# Designing a minibinder against a Bacillus DUF1796 protein

A surface that mixes exposed aromatic rings with charged side chains poses two problems at once. A binder must cover the rings, and it must supply partners for the polar groups that it cuts off from water. The target here, a putative cysteine peptidase of the DUF1796 family from Bacillus, presents such a surface to a helical minibinder of 63 residues.

Target sequence: MKLADIKRNYHAIFSLGADCYVGFWLNQFKLRPFSGFLDWVRSPSLKDVNQLLNNRFINFLELQYLTFVCYTPEGGHNLILRDNLYNIDFVHDFLATVNTPTSFPQYTERKEKYNRRIQRFLNCTKTSEWILFVRSGGTYEEAAELEKILSSMVKHNFQVLLILDGDIEEIKELDWELKHTCVVQFKMYPVRDYIRNKDACTMLFNGITLTS

Starting binder: MELSKKAFKEFAEKAEKIKKEFKERGPSKKGGAELMKSVEELSKKYGIAKNETFFTIIIDDDD

Backbone model:
């Protein structure tokens, strides 16, 4: 699937990770009117995201699977907590002024927040005529599995945009011969490097629109 | 955390103001440069890492 083939109007657009890069840029182009369940977490394994979706979120962010990893680098303003079932790190959800490595007073409120985001996602998979899923990182096999899982979840139409980091100045389209997945590769800079990322993200999202 | 509770509250209030101002802008080179300048200034004033300041500004809780 080519990049031009995904340039259309969608009724829902979701980040599938792997980090805040995708959610940030979707927001910049007004393609994400609310936070999704993977917008502000680290989800480095598309295999584990596939398992999360395939299990319909069963046991996600349950206290028995939630462990303290470390404090955020360069200041320790948050705890990094890991869901060990799906290998998802919550980097921005648990303030160090409230939570400790052994006690998470914010857990109940955060669990409810993620449950609301998940419920909105699941409702969109049943009702939205066209959905775009956007993810950074993944293998061919993981992308093929994602298409299979999304085909079982999404009632209507969907496309996937898979972004691969590479030392390539211009956007390169990769022909993985996937039915629903467009694969592109370009140099991804840290999300704070707004200026270096803007031109590539503009080329990527230009011609994609959202009608909610 | 080396920041007092009062100073952290002030930081958070200023970050929220910047968040609202930045959200009203579309993607632009000028808007991005102004954001990063605000991140640097706020981080320096309160002794908070630029990464933490940036995410405090950009993360929304609107659900």
């Amino acid at each position: 699937m080519k990049l031009a083939d995904i340039k259309r109007n969608y009724h829902a657009i979701f980040s599938l990770g792997a980090d805040c890069y995708v959610g940030f840029w979707l927001n910049q182009f007004k393609l994400r009117p609310f936070s999704g369940f993977l917008d502000w977490v680290r989800s480095p394994s598309l295999k584990d995201v596939n398992q999360l979706l395939n299990n319909r979120f069963i046991n996600f962010l349950e206290l028995q699977y939630l462990t303290f990893v470390c404090y955020t680098p360069e200041g320790g303003h948050n705890l990094i907590l890991r869901d060990n079932l799906y290998n998802i790190d919550f980097v921005h959800d648990f303030l160090a002024t409230v939570n400790t490595p052994t006690s998470f007073p914010q857990y109940t409120e955060r669990k409810e927040k993620y449950n609301r985001r998940i419920q909105r996602f699941l409702n969109c998979t049943k009702t939205s005529e066209w959905i775009l899923f956007v993810r950074s990182g993944g293998t061919y096999e993981e992308a093929a599995e994602l298409e299979k899982i999304l085909s079982s979840m999404v009632k209507h139409n969907f496309q996937v945009l898979l972004i691969l980091d590479g030392d390539i100045e211009e956007i390169k389209e990769l022909d993985w011969e996937l039915k629903h997945t467009c694969v592109v590769q370009f140099k991804m800079y840290p999300v704070r490097d707004y200026i270096r990322n803007k031109d590539a993200c503009t080329m990527l999202f230009n011609g994609i629109t959202l009608t909610s | 955390m080396e920041l007092s509770k009062k100073a952290f509250k002030e930081f958070a209030e200023k970050a929220e103001k910047i968040k609202k101002e930045f959200k009203e802008r579309g993607p632009s080179k000028k808007g991005g440069a102004e954001l990063m300048k605000s991140v640097e200034e706020l981080s320096k004033k309160y002794g908070i890492a630029k990464n933490e300041t940036f995410f405090t500004i950009i993360i929304d809780d609107d659900d």

Every structure and every effect on binding described here comes from computation, not experiment. Each candidate is made from the running best, initially the starting binder, and its swaps are kept only where stated.

(1) Phenylalanine 8 to arginine, lysine 23 to serine, asparagine 51 to tyrosine and aspartate 63 to serine together lower predicted affinity sharply. Asp63 had formed salt bridges with the target's Arg116 and Arg117, which a neutral serine cannot replace. The candidate cannot be placed reliably on the target, so the cause remains uncertain.

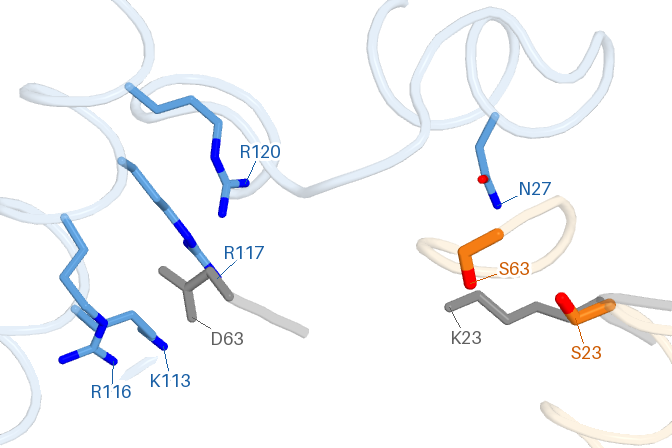
Aspartate 63 and lysine 23 to serine, overlaid on the earlier pose near target Asn27, Arg116 and Arg117, with old side chains gray, new ones orange and target residues blue. Here and below, any dashes link polar atoms that lie close in one sampled model; the text counts only contacts that most of the models share.

(2) For lysine 29 to glutamine, aspartate 60 to serine, aspartate 62 to glutamate and aspartate 63 to leucine, the computed result is much weaker binding. No dependable complex emerges. The binder's tail gives up carboxylates that had paired with target Arg32, Arg116 and Arg117, a plausible cost.

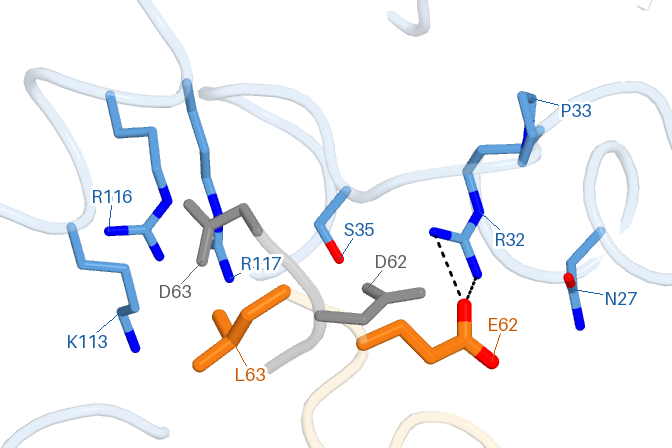
Aspartate 63 to leucine and aspartate 62 to glutamate, with target Ser35, Arg116 and Arg117.

(3) With phenylalanine 22 to valine, isoleucine 48 to proline and aspartate 60 to glutamate in place, predicted engagement is far worse than for the running best. The new geometry is uncertain, but valine probably cannot span target Phe24 and Gln28 as Phe22 did. Glutamate keeps the charge of Asp60, though its extra length may disturb the hydrogen bonds to target Ser35.

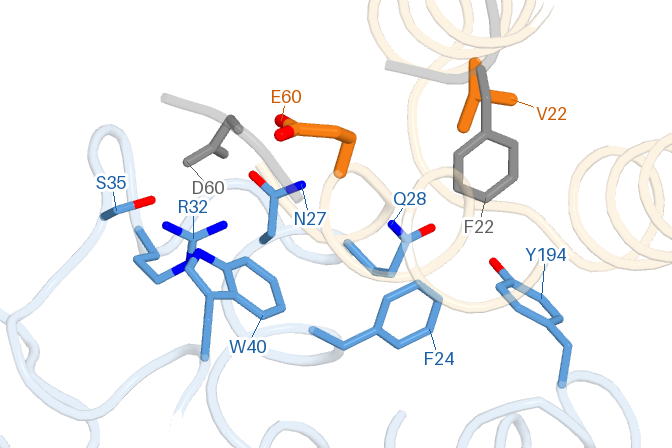
Aspartate 60 to glutamate and phenylalanine 22 to valine, overlaid on the earlier pose near target Phe24, Gln28, Arg32 and Ser35.

(4) Following phenylalanine 8 to glutamate, predicted affinity increases greatly. In the binder's first helix, Phe8 only grazed target His77. Glu8 hydrogen-bonds to that histidine and rests against it and target Leu95 and Thr97, while binder Phe11 also settles onto His77. Glutamate seems to suit this loop by offering both a hydrogen-bond acceptor and a short nonpolar stem. This candidate becomes the running best.

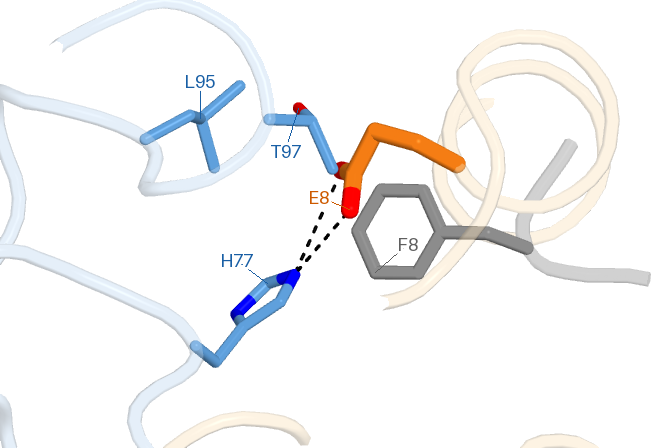
Phenylalanine 8 to glutamate, with target His77, Leu95 and Thr97.

(5) Leucine 3 to glutamine, lysine 29 to glycine and phenylalanine 55 to methionine give weaker computed binding. In the third helix, Met55 still meets target Cys20 and His92 but no longer Val191. In the second, Gly29 forfeits the lysine's packing against target Ile195 and its salt bridge to Asp199. Either swap could contribute.

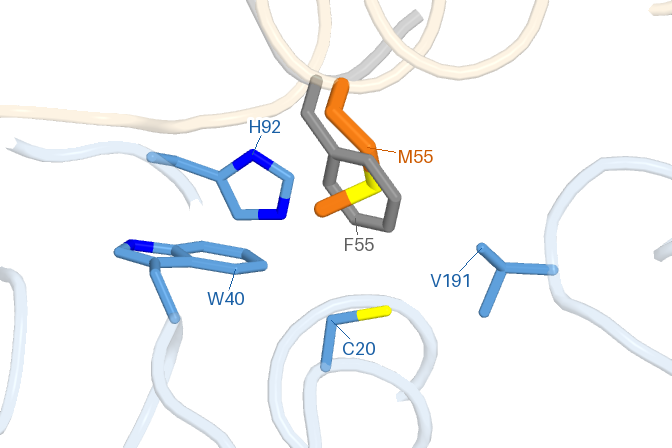
Phenylalanine 55 to methionine, with target Cys20, His92 and Val191.

(6) With asparagine 51 to aspartate, isoleucine 58 to glycine and aspartate 62 to isoleucine, the target is expected to be engaged far less well. Ile58 had covered target Phe24 and Trp40. Glycine removes that cover and may loosen the third helix, although there is no trustworthy structure to confirm this.

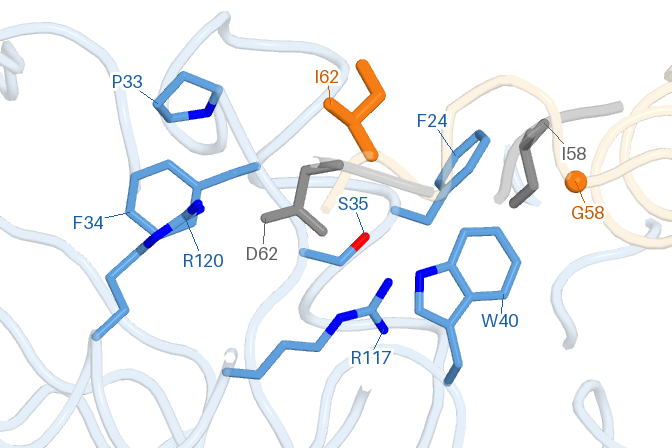
Aspartate 62 to isoleucine and isoleucine 58 to glycine, with target Phe24, Phe34, Ser35 and Trp40.

(7) After lysine 50 to arginine, isoleucine 59 to alanine and aspartate 63 to leucine, modelled affinity falls steeply. The binder's placement is unresolved. Of the three original residues, only Ile59 made firm contact, against target Trp40 and His92, and alanine is probably too small to fill that space.

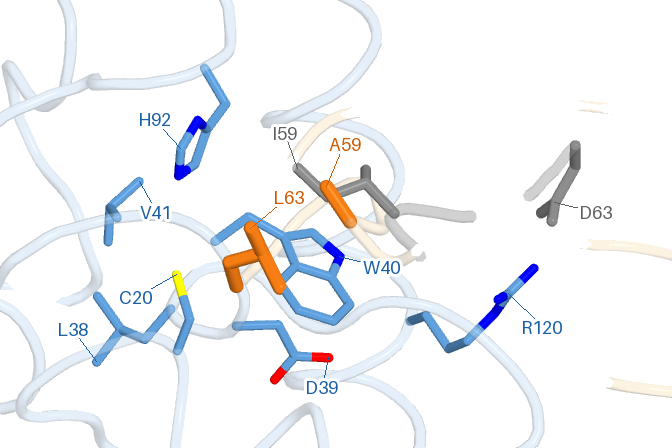
Aspartate 63 to leucine and isoleucine 59 to alanine, overlaid on the earlier pose near target Trp40, His92 and Arg120.

(8) For glutamate 8 to arginine, phenylalanine 55 to asparagine and isoleucine 57 to leucine, the prediction is much weaker binding. Arg8 still hydrogen-bonds to target His77 but stops packing against it and Leu95. Asn55 gains a hydrogen bond to target His92 while leaving Cys20 and Val191, and position 57 stays clear of the interface. Hydrogen bonds apparently do not repay the lost packing.

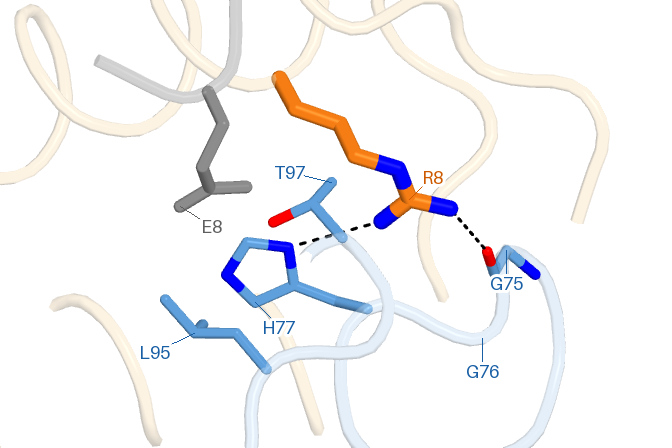
Glutamate 8 to arginine, with target His77, Leu95 and Thr97.

(9) With phenylalanine 11 to tyrosine, glutamate 52 to lysine, aspartate 60 to glutamate and aspartate 62 to tyrosine, modelled engagement is far poorer. The tail adds contacts with target Asn27 and Pro33. However, binder Tyr11 and Glu8 both let go of target His77, and Lys52 lacks the glutamate's hydrogen bond to target Asn78. Losses at this loop may outweigh the additions.

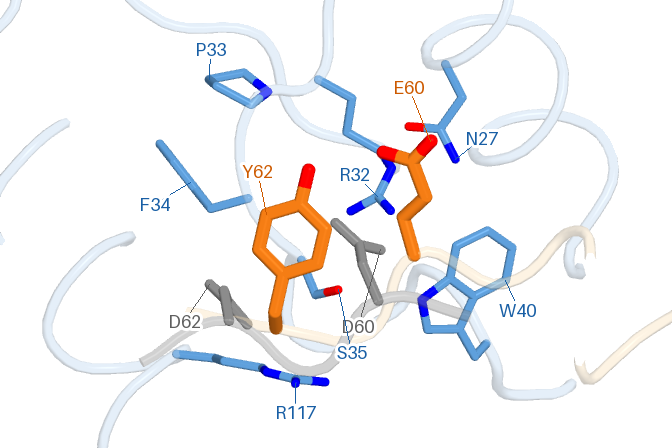
Aspartate 62 to tyrosine and aspartate 60 to glutamate, with target Asn27, Arg32, Pro33, Phe34 and Ser35.

(10) Following leucine 3 to phenylalanine, arginine 25 to tyrosine and asparagine 51 to phenylalanine, predicted affinity decreases. Phe3 reaches target His77 and Thr97, and Phe51 lies against target His92 and Arg192. Established contacts slip, however, including that of binder Phe54 with target Phe24. Added rings need not improve the overall fit.

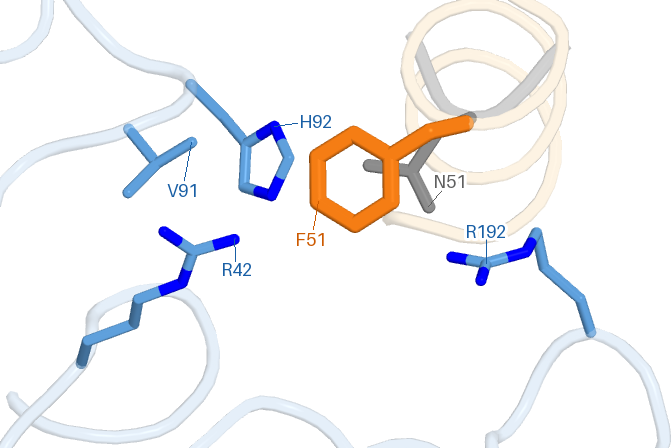
Asparagine 51 to phenylalanine, with target His92 and Arg192.

(11) Leucine 3 to isoleucine, arginine 25 to methionine, isoleucine 48 to valine and phenylalanine 55 to tyrosine give tighter computed binding. Tyr55 keeps a ring against target Cys20 and His92, though not Val191. Val48 still meets target His77, and binder Lys5 gains contact with target Thr97. These small shifts do not clearly explain the gain. All four swaps pass into the running best.

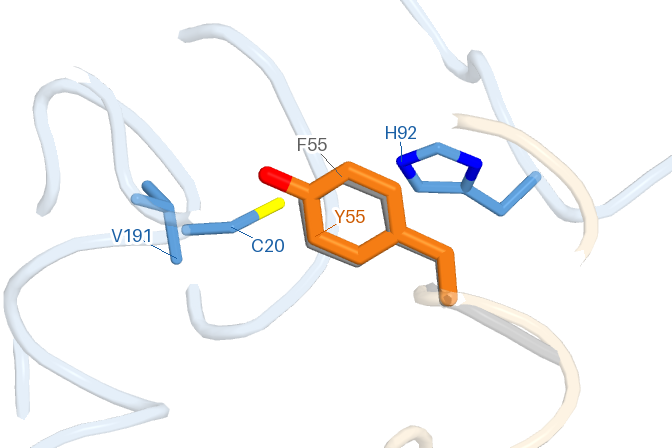
Phenylalanine 55 to tyrosine, with target Cys20, His92 and Val191.

(12) With isoleucine 3 to arginine, lysine 50 to glutamate, isoleucine 59 to valine and aspartate 60 to tyrosine, the target is predicted to be engaged less well. Glu50 pairs with target Arg192, Val59 keeps the isoleucine's partners, and Tyr60 spreads over target Asn27, Arg32 and Trp40. Yet Arg3 now hydrogen-bonds to target His77 while binder Glu8 loses hold of it, possibly a poor exchange.

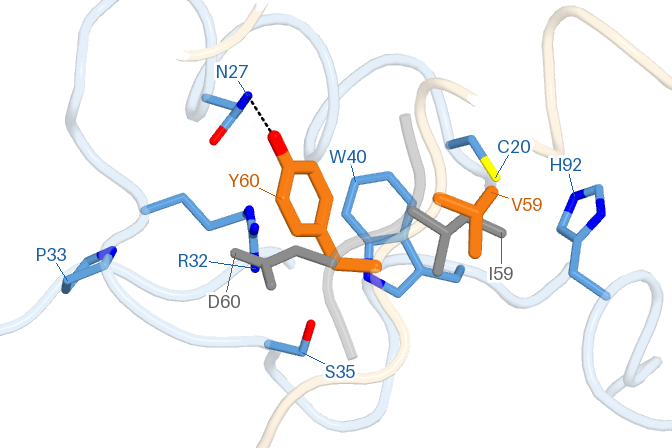
Aspartate 60 to tyrosine and isoleucine 59 to valine, with target Asn27, Arg32, Trp40 and His92.

(13) After lysine 23 to phenylalanine, glycine 32 to glutamate and asparagine 51 to arginine, modelled affinity rises. Phe23, in the first helix, retains the backbone hydrogen bond to target Lys30 and lays its ring on Phe24, Asn27 and Gln28. Glu32 fits against target Tyr194 and Ile195, and Arg51 against target Glu74 and Arg192, where their predecessors made little contact. Both also approach like charges, a cost the added packing presumably offsets. All three swaps are carried forward.

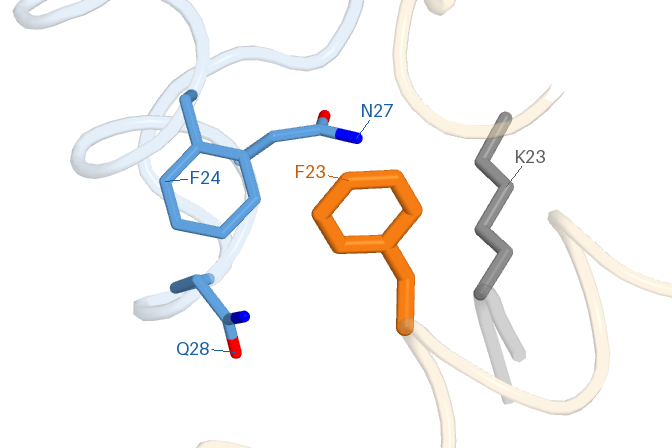
Lysine 23 to phenylalanine, with target Phe24, Asn27 and Gln28.

(14) For lysine 5 to glutamate, phenylalanine 22 to isoleucine and serine 28 to arginine, computed binding is much weaker. Phe22 had bridged target Phe24, Gln28 and Tyr194, whereas Ile22 holds none of them. Since the other two positions were peripheral, the missing ring is the likeliest cause.

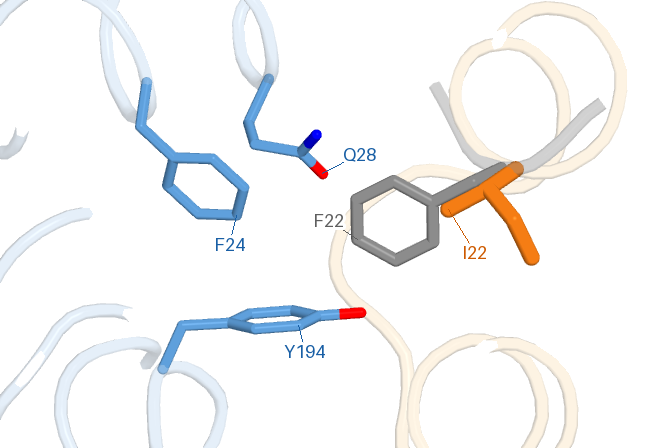
Phenylalanine 22 to isoleucine, with target Phe24, Gln28 and Tyr194.

(15) With lysine 5 to alanine, glutamate 32 to leucine and aspartate 63 to glutamine, expected engagement is worse. Leu32 keeps the contacts with target Tyr194 and Ile195 and removes a negative charge beside Asp193. Gln63, however, trades salt bridges with target Arg116 and Arg117 for a hydrogen bond to Arg116, which may account for the decline.

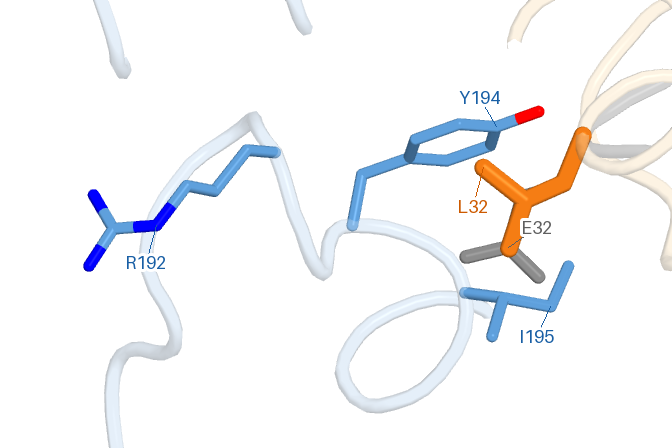
Glutamate 32 to leucine, with target Tyr194 and Ile195.

(16) Following phenylalanine 22 to tyrosine, glycine 31 to phenylalanine and isoleucine 59 to tyrosine, predicted affinity drops sharply. Each swap adds bulk, the first two near target Tyr194 and the third against target Trp40 and His92. Crowding is plausible, but the modelled complex is too uncertain to show it.

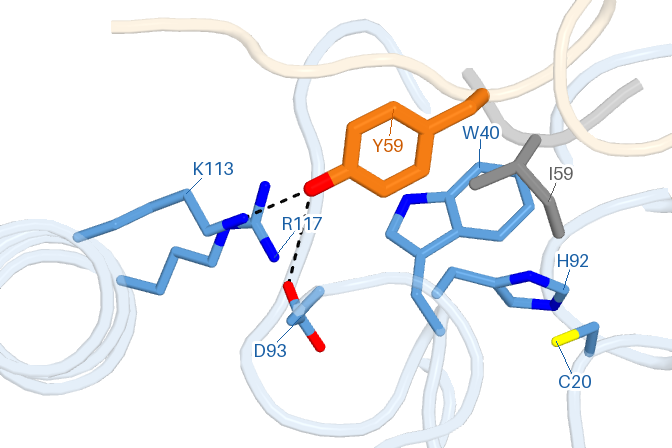
Isoleucine 59 to tyrosine, with target Trp40 and His92.

(17) Lysine 19 to arginine, lysine 29 to glutamate and alanine 49 to serine give tighter computed binding. Where Lys29 merely brushed target Ile195, Glu29 leans on it and forms a salt bridge with Lys198. In a binder loop, Ser49 preserves the alanine's contact with target Glu74 and adds a hydrogen bond to its backbone. Arg19 has no lasting partner on the target, so the new polar pairings are the likelier contributors. All three swaps are kept.

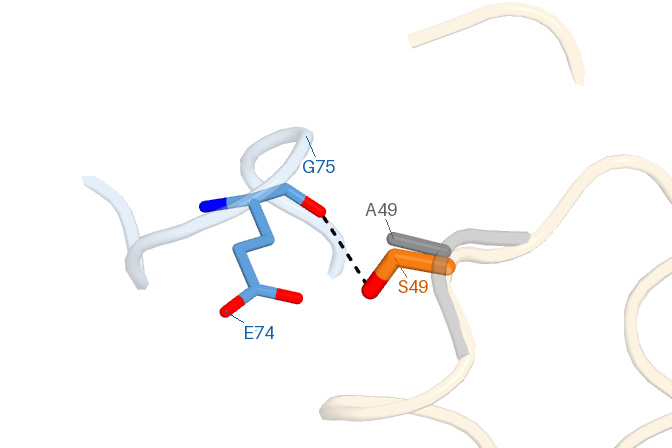
Alanine 49 to serine, with target Glu74 and Gly75.

(18) With phenylalanine 11 to tryptophan, glutamate 32 to methionine, arginine 51 to asparagine and isoleucine 58 to leucine, predicted engagement is far worse. The new side chains keep most of the old partners, although Asn51 no longer reaches target Pro73 and binder Glu8 loses its hydrogen bond to target His77. The contacts do not fully explain so large a fall.

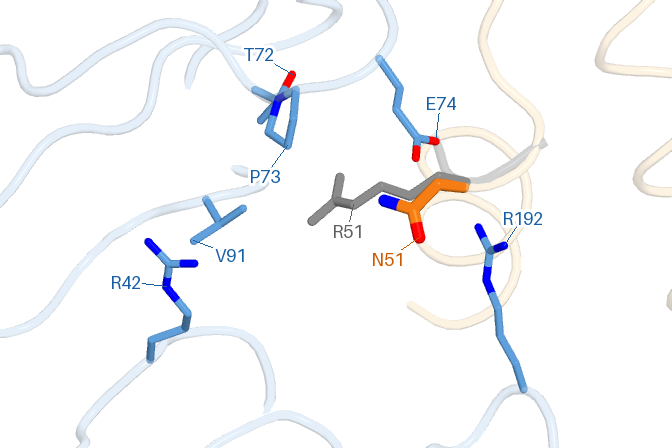
Arginine 51 to asparagine, with target Pro73, Glu74 and Arg192.

The best design overall is candidate 17, which also inherits the swaps of candidates 4, 11 and 13. Its interface is modelled with confidence, and it is predicted to bind far better than the starting binder.

Final binder: MEISKKAEKEFAEKAEKIRKEFFEMGPSEKGEAELMKSVEELSKKYGVSKRETFYTIIIDDDD

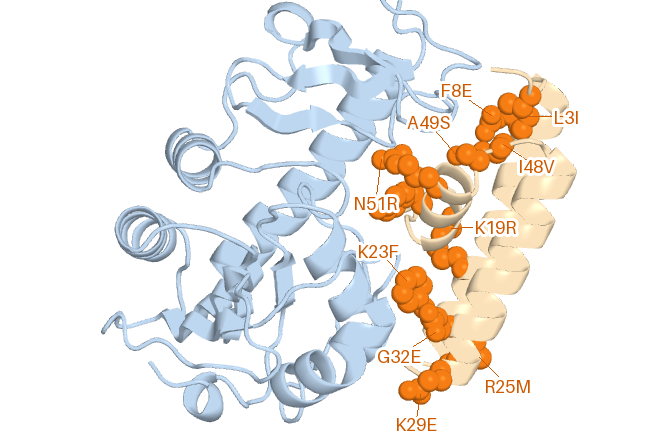
The whole final complex, with the target pale blue, the binder pale orange and side chains that differ from the start as orange spheres.

For this target, the predictions favor a nonpolar core bordered by well-matched polar groups. The core uses phenylalanines at binder positions 22 and 23 over target Phe24 and Gln28, and aromatic rings at 54 and 55 beside target His92, Val191 and Arg192. Isoleucines at 58 and 59 complete it against target Phe24, Trp40 and His92.

At the border, they favor glutamate at binder position 8 facing target His77, supported by binder Phe11 and Glu52. Binder Ser49 offers a hydroxyl to the backbone of target Glu74, Glu29 complements target Lys198, and long side chains at 32 and 51 extend the packing. Aspartates at 60 to 63 face a basic patch that includes target Arg32, Lys113 and Arg116.

The predictions disfavor shrinking the core side chains, adding bulk at 22, 31 and 59 together, neutralizing the tail, and pulling Glu8 away from target His77. Only the swap to Glu8 is tested alone, so the other preferences remain inferences from swaps made in groups.